Researcher: The target is a cupin type-2 domain-containing protein, with this sequence: MNKSPINKSDIHPINPLKGVYRKTLIYNDSVMLCHFTLEKNANIPMHSHKENQIGYVIKGQIKFLTDDNEFIVKEGDSYIFNSNEKHGALILENAEIIDIFNPSRQDYI

The starting minibinder is: SIVDDIVDLALNGKDLDYEEREKALKKIVKKYGLDKKEEAMEEFVENVQQLMYASRSEGDNIEEFVEKLKKIVEEYKKQ

Folding the sequences together gives this model.
Amino acid sequence: MNKSPINKSDIHPINPLKGVYRKTLIYNDSVMLCHFTLEKNANIPMHSHKENQIGYVIKGQIKFLTDDNEFIVKEGDSYIFNSNEKHGALILENAEIIDIFNPSRQDYI
Amino acid sequence: SIVDDIVDLALNGKDLDYEEREKALKKIVKKYGLDKKEEAMEEFVENVQQLMYASRSEGDNIEEFVEKLKKIVEEYKKQ
Repeated sequence: MNKSPINKSDIHPINPLKGVYRKTLIYNDSVMLCHFTLEKNANIPMHSHKENQIGYVIKGQIKFLTDDNEFIVKEGDSYIFNSNEKHGALILENAEIIDIFNPSRQDYI
Repeated sequence: SIVDDIVDLALNGKDLDYEEREKALKKIVKKYGLDKKEEAMEEFVENVQQLMYASRSEGDNIEEFVEKLKKIVEEYKKQ
């Protein structure tokens, strides 16, 4: 785990996919806060993970896809993906989001 | 084979970033003399990276990854 405070300007982004930039900001074993910068037309394919995920849209527009549904989120919207729920995303407009994971994603440290 | 090398990259290159994986995949394509039109190679490399990302999620196994990868490789070879 790391110590408060953390400013995103001090964190080097990880680039897991084209147009997707993650900053793992602050975490302990139970919760993790990440910031993402997402370029228009970036595609996050359907995937799942054991960690619960909630998020909040700082700006931009994202189409999320699940096995049964799709929905668009924009500035001020929040979303949740439960443990092992498959989801993907198409970035409709350049976006910034925060995602919180429970428990912390060890693969992000 | 090209499939074997890509599978090895997927298993042994988990800590690579997008650009590092892109370079590694292009090197593999060139090793097997499959570097065709630049646009086609870029699309192939991107499709493989999308598959690698999806298969790292829990639930996918190596056999499913290899089956899907073979399809992507065969489509690329036809171009």

Modeller: All structures and binding outcomes here are computed predictions, not measurements.

Researcher: What happens when the binder's Tyr53, in helix 3, is mutated to Asn?

Modeller: Predicted affinity falls sharply. Tyr53 lies against the target's Leu17, Ile44, Pro45 and His47, whereas the Asn variant cannot be placed reliably on the target. A small polar amide is probably a poor substitute for a ring on this largely nonpolar patch. The starting design remains the current lead.

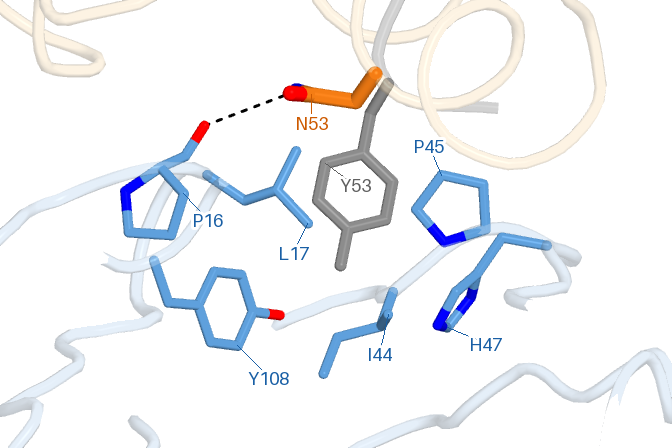
Tyr53 to Asn, with the old side chain gray, the new one orange and target residues, including Leu17, Ile44, Pro45 and His47, blue. Dashes in these pictures mark polar contacts in a single prediction; some don't hold up in repeat predictions, and the text doesn't count them.

Researcher: And Tyr53 to Arg?

Modeller: It also underperforms badly in silico. The ring's contacts give way to an uncertain binding mode. Arginine has length, but its flexible, charged side chain seems ill suited to this patch.

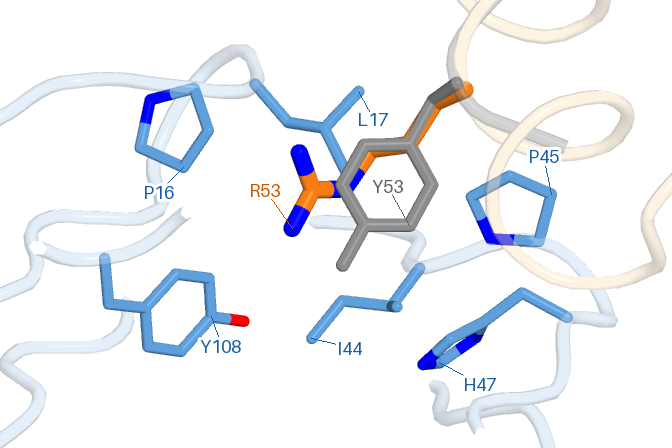
Tyr53 to Arg, overlaid on the earlier pose, near target Leu17, Ile44, Pro45 and His47.

Researcher: What about Glu46 to Asn, also in helix 3?

Modeller: Predicted affinity is essentially unchanged, and the mutation is not kept. Glu46 rests against the target's Lys18, while Asn only grazes it. The negative charge apparently contributes little, despite the neighboring lysine.

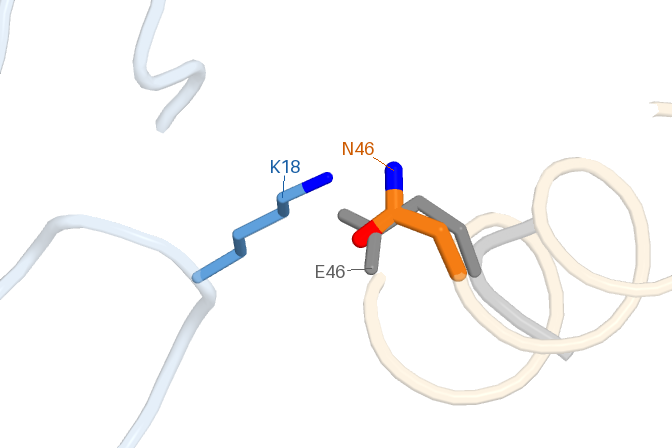
Glu46 to Asn beside target Lys18.

Researcher: The next step combines Asp17 to Asn in a loop with Gln49 to Met, Tyr53 to Ser and Glu58 to Ser in helix 3. How does it fare?

Modeller: There is a large fall in predicted affinity. In the current lead, Asp17 hydrogen-bonds to the backbone of target Asn15, while Gln49 and Glu58 skim target Leu17 and Ser48, respectively. The variant has no dependable placement. Losing the Tyr53 ring is a plausible cause, but this step does not isolate it.

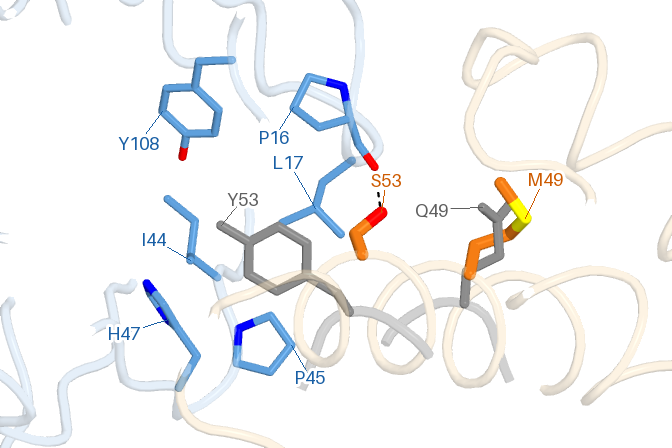
Tyr53 to Ser and Gln49 to Met, with target Leu17, Ile44, Pro45 and His47.

Researcher: What does Ser57 to Val do, further along helix 3?

Modeller: It performs about the same in silico, so Ser stays. Ser57 touches the target's His47, while Val finds no lasting partner. The binder's Arg56 gains a salt bridge to target Glu51 and contact with Asp107, but also approaches the target's positively charged Arg105. These changes may offset one another.

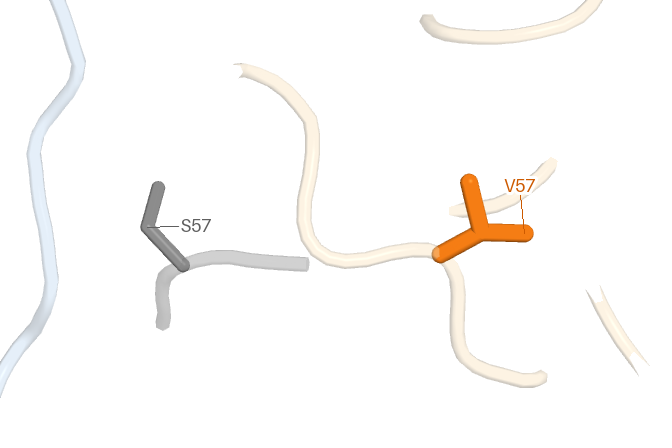
Ser57 to Val, with the old binder overlaid on the new pose and no target residue near enough to draw.

Researcher: In helix 2, how does Tyr18 to Ile compare?

Modeller: Predicted affinity falls. Both residues make a backbone-to-backbone hydrogen bond with target Asn15 and sit against the target's Asn15, Leu17 and Lys18, so the contacts do not explain the loss. A flat ring may fit this loop better than a branched side chain.

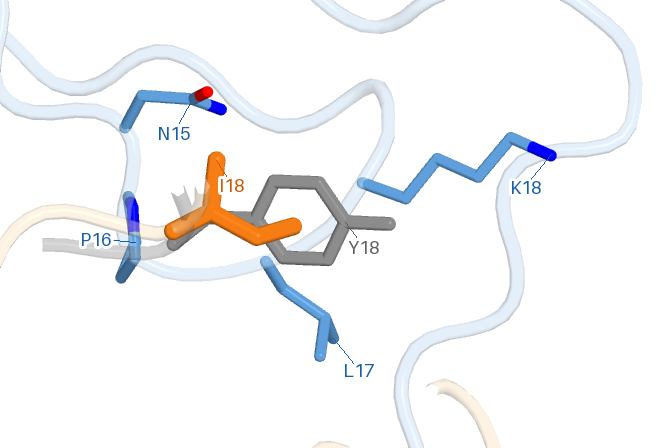
Tyr18 to Ile beside target Asn15, Pro16, Leu17 and Lys18.

Researcher: And Tyr53 to Trp?

Modeller: Predicted affinity rises, making this the current lead. Trp meets the same target residues as Tyr, namely Leu17, Ile44, Pro45 and His47, and its larger ring system probably covers them more fully. Nearby, binder Ser57 trades contact with target His47 for a hydrogen bond to Arg105. Binder Glu58 gains a hydrogen bond to the backbone of target Ser48, while binder Ala54 loses contact with Pro45.

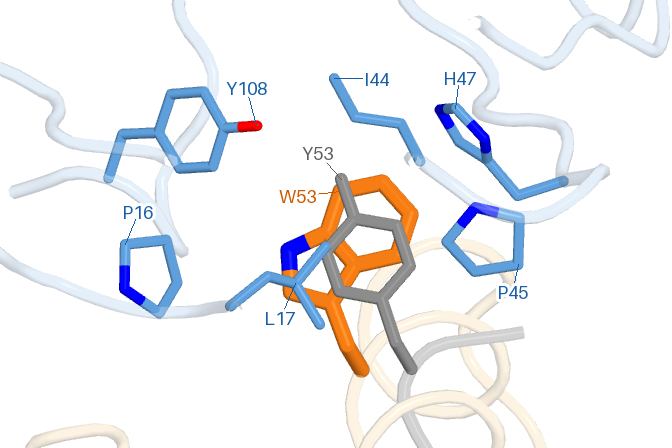
Tyr53 to Trp among target Leu17, Ile44, Pro45 and His47.

Researcher: With Trp53 in place, what comes of Glu46 to Tyr?

Modeller: It outperforms the current lead in silico and is carried forward with Trp53. Glu46 only brushes target Lys18 in this background, whereas Tyr settles against it, plausibly using its ring to meet the lysine's hydrocarbon stem. Binder Ala54 regains target Pro45, binder Ser57 returns from target Arg105 to His47, and binder Glu58 adds a hydrogen bond to target Ser48.

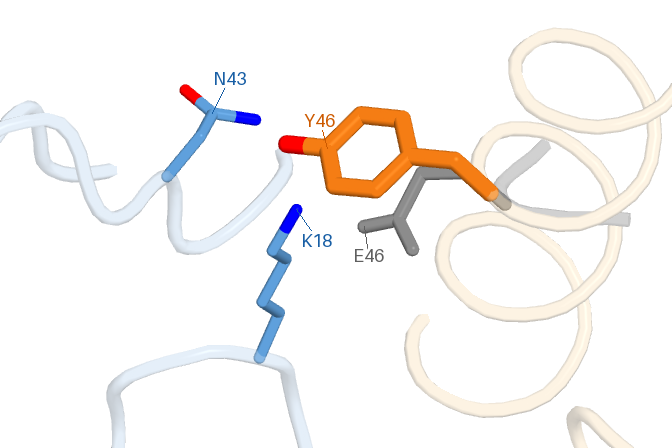
Glu46 to Tyr with target Lys18 and Asn43.

Researcher: Back in helix 2, what about Tyr18 to Leu?

Modeller: Predicted affinity drops steeply. Leu keeps the tyrosine's partners, but binder Asp17 loses target Asn15 and binder Tyr46 loses target Lys18. New contacts from Trp53 to target Pro16 and from Ser57 to the target's Ser48 backbone do not appear to compensate. The Tyr18 ring may help position the residues around it.

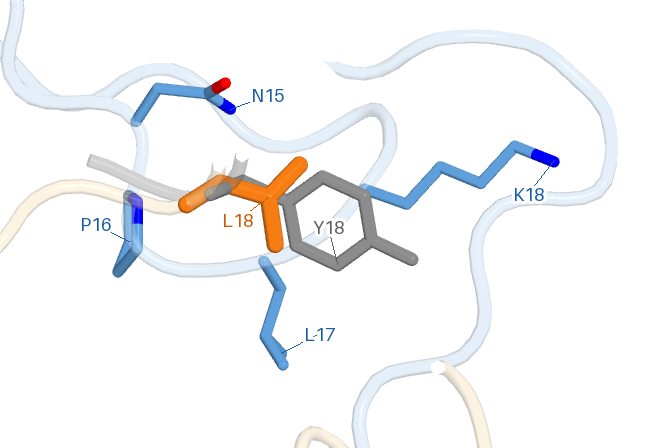
Tyr18 to Leu beside target Asn15, Leu17 and Lys18.

Researcher: How does Asp17 to Phe, in the adjoining binder loop, turn out?

Modeller: It underperforms in silico. Phe still touches target Asn15, but its side chain cannot make the aspartate's hydrogen bond to that backbone. Binder Tyr18 and Arg21 gain hydrogen bonds to Asn15, binder Tyr46 shifts from target Lys18 to Asn43, and binder Gln50 loses its bond to the Asn43 backbone. A small hydrogen-bond acceptor seems to suit this spot better.

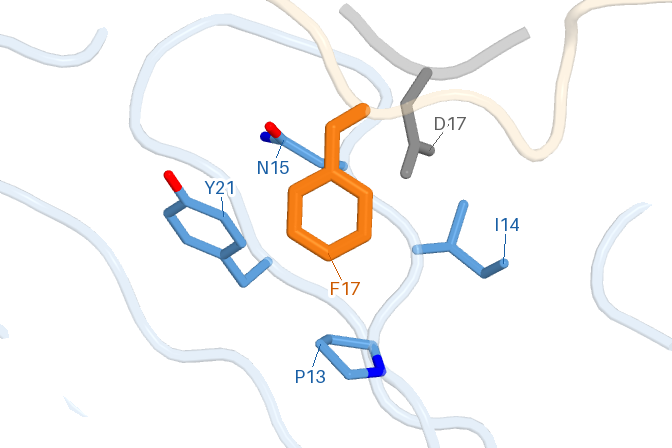
Asp17 to Phe with target Pro13, Ile14, Asn15 and Tyr21.

Researcher: What follows from Trp53 to Ser?

Modeller: A large loss of predicted affinity. Where Trp spans the target's Leu17, Ile44, Pro45 and His47, the Ser variant yields no trustworthy arrangement. Serine is presumably too small and polar to bridge them.

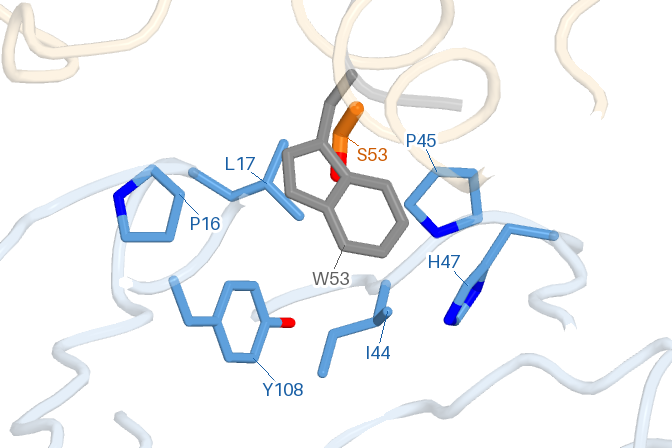
Trp53 to Ser near target Leu17, Ile44, Pro45 and His47.

Researcher: And Tyr46 to Phe, which removes just the hydroxyl?

Modeller: Predicted affinity holds about level, and Tyr stays. Phe does not maintain the contact with target Lys18. Binder Gln50 and Ser57 gain hydrogen bonds to target Asn43 and Arg105, respectively, while some helix 3 contacts with target Pro45, His47 and Ser48 disappear. The hydroxyl looks dispensable here.

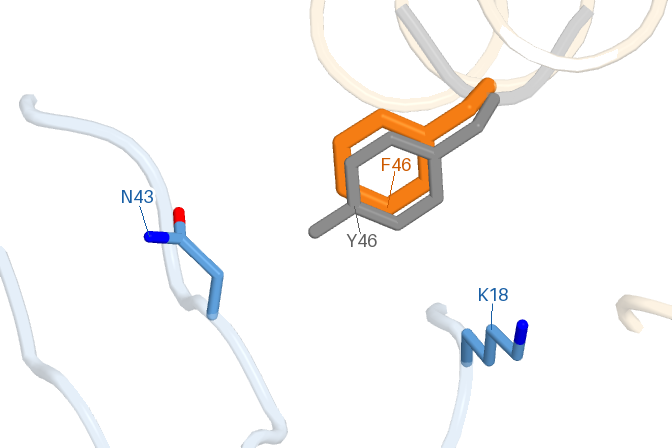
Tyr46 to Phe with target Lys18 and Asn43.

Researcher: Suppose Tyr18 to Gln, Tyr46 to Ser, Gln50 to Leu and Trp53 to Phe come together?

Modeller: That combination underperforms in silico. Gln18 keeps the old contacts, and Phe53 keeps the tryptophan's while adding target Pro16. Ser46, however, loses target Lys18, and Leu50 stays on target Pro45 without the hydrogen bond to the target's Asn43 backbone. No single mutation can be blamed, though Phe53 appears able to occupy the nonpolar patch.

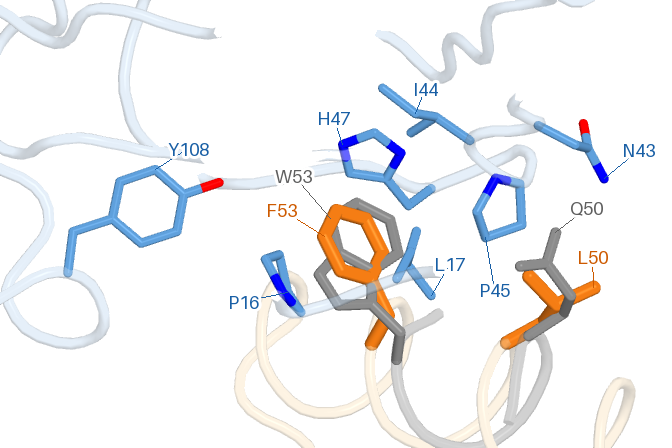
Trp53 to Phe and Gln50 to Leu, with target Pro16, Leu17, Asn43, Pro45 and His47.

Researcher: What does Trp53 to Val do?

Modeller: Predicted affinity falls a long way. Val retains target Leu17 but no longer reaches Ile44, Pro45 or His47. Binder Glu58 also loses His47 and its hydrogen bonds to target Ser48. This suggests that nonpolar character is not enough without the breadth of a ring.

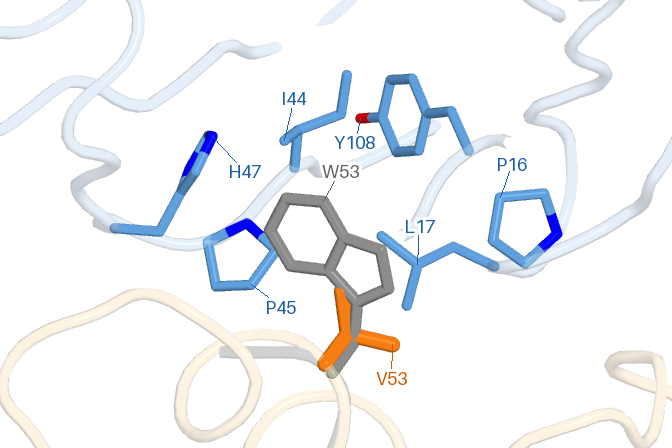
Trp53 to Val with target Leu17, Ile44, Pro45 and His47.

Researcher: And Tyr18 to Asp?

Modeller: In silico, it underperforms by a wide margin. Asp keeps the backbone bond to target Asn15, still touches target Leu17 and Lys18, and adds a hydrogen bond to the Lys18 backbone. Yet it no longer nestles against Asn15, and binder Asp17 and Tyr46 lose their partners, as they do with Leu18. An extra hydrogen bond apparently cannot replace the ring's support.

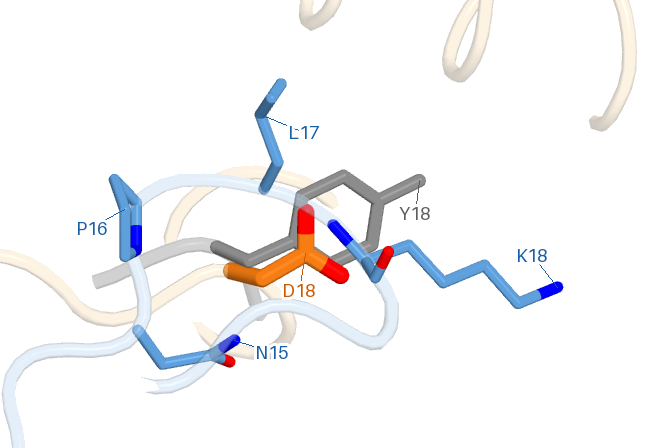
Tyr18 to Asp beside target Asn15, Leu17 and Lys18.

Researcher: How does Trp53 to Asn fare in this background?

Modeller: Predicted affinity plunges. With the indole gone from the patch around target Leu17 and Pro45, the binder's position becomes uncertain, as in the first step. Having Tyr46 does not rescue it.

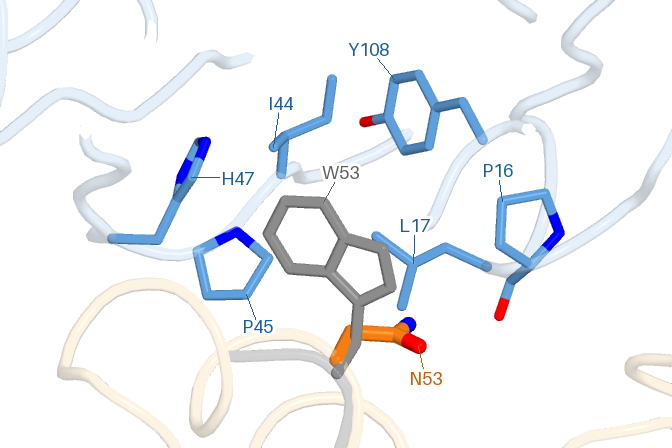
Trp53 to Asn, overlaid on the earlier pose, near target Leu17, Ile44, Pro45 and His47.

Researcher: What about Gln50 to Asn, Ser57 to Thr and Glu58 to Ser in helix 3, with Leu69 to Ala in helix 4?

Modeller: Predicted affinity rises, and all four mutations join the current lead. Asn50 stays against target Pro45 but gives up the bond to the target's Asn43 backbone. Thr57 reaches target His49 as well as His47, perhaps through its added methyl group. Ser58 keeps only the glutamate's hydrogen bond to the backbone of target Ser48. Binder position 69 has no persistent target contact either way, and binder Tyr18 loses some contact with target Asn15. The gain belongs to the set, since no mutation is isolated.

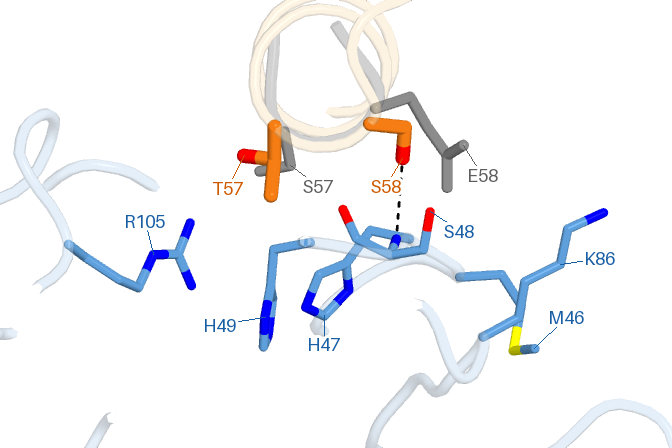
Ser57 to Thr and Glu58 to Ser, with target His47, Ser48, His49 and Arg105.

Researcher: From there, what happens with Glu19 to Trp and Arg21 to Lys in helix 2, plus Tyr46 to Phe and Asn50 to Thr?

Modeller: The variant underperforms heavily in silico, with no reliable bound arrangement. In the current lead, Glu19 grazes target Asn15, Arg21 hydrogen-bonds to the backbone of target Pro16, and Tyr46 and Asn50 meet target Lys18 and Pro45. Phe46 alone is neutral in an earlier background, which hints at the other mutations or their combination as the cause.

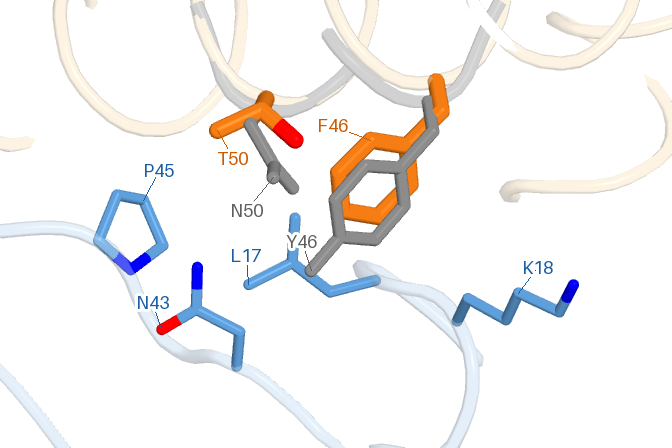
Asn50 to Thr and Tyr46 to Phe, with target Leu17, Lys18, Asn43 and Pro45.

Researcher: And Trp53 to Tyr, Thr57 to Val, Ser58 to Thr and Ala69 to Leu together?

Modeller: Predicted affinity falls, so the current lead stands. Tyr53 covers the same patch and adds target Pro16, but Val57 loses the target's His47 and His49, and Thr58 loses the bond to target Ser48. Leu69 stays out of the interface. Elsewhere, binder Asp17, Tyr46 and Ala54 lose interactions, while Tyr18, Arg21 and Arg56 gain some. The smaller ring may contribute, given the earlier comparison of Tyr and Trp, but the effects cannot be separated.

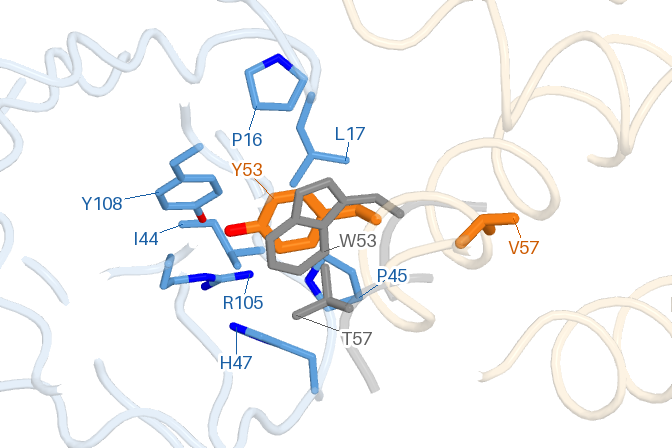
Trp53 to Tyr and Thr57 to Val, with target Pro16, Leu17, Pro45, His47 and Arg105.

Researcher: Which design is best overall?

Modeller: It is the one carrying Glu46 to Tyr, Gln50 to Asn, Tyr53 to Trp, Ser57 to Thr, Glu58 to Ser and Leu69 to Ala. It far outperforms the start in silico, and its interface is predicted with confidence. Its sequence is: SIVDDIVDLALNGKDLDYEEREKALKKIVKKYGLDKKEEAMEEFVYNVQNLMWASRTSGDNIEEFVEKAKKIVEEYKKQ

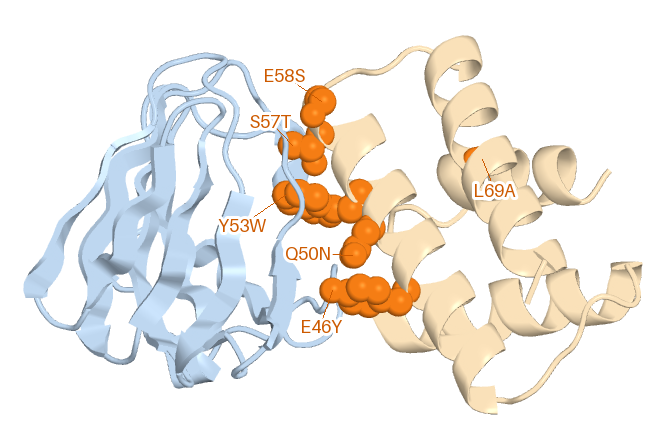
The final complex, with the target pale blue, the binder pale orange and side chains that differ from the start as orange spheres.

Researcher: So what does this target want from a binder?

Modeller: Above all, the predictions favor a broad aromatic side chain at binder position 53, spanning the target's Leu17, Ile44, Pro45 and His47, with Trp ahead of Tyr. They also favor Tyr at binder position 18, along the target loop from Asn15 to Lys18. Beside it, binder Asp17 and Arg21 supply hydrogen bonds to that loop's backbone, although Arg21 is never changed alone.

At binder position 46, near target Lys18, an aromatic ring is preferred, with Tyr and Phe about equal. Compact polar residues are favored as a group along the rest of helix 3: Asn50 on target Pro45, Thr57 against target His47 and His49, and Ser58 bonded to the backbone of target Ser48. That evidence comes from a step that also introduces Ala69.

The predictions argue against small or charged residues at binder position 53, against Ile, Leu or Asp at 18, and against Phe at 17. Even a replacement that touches the same target residues can lower predicted affinity, so the rings at 18 and 53 are the first features to preserve.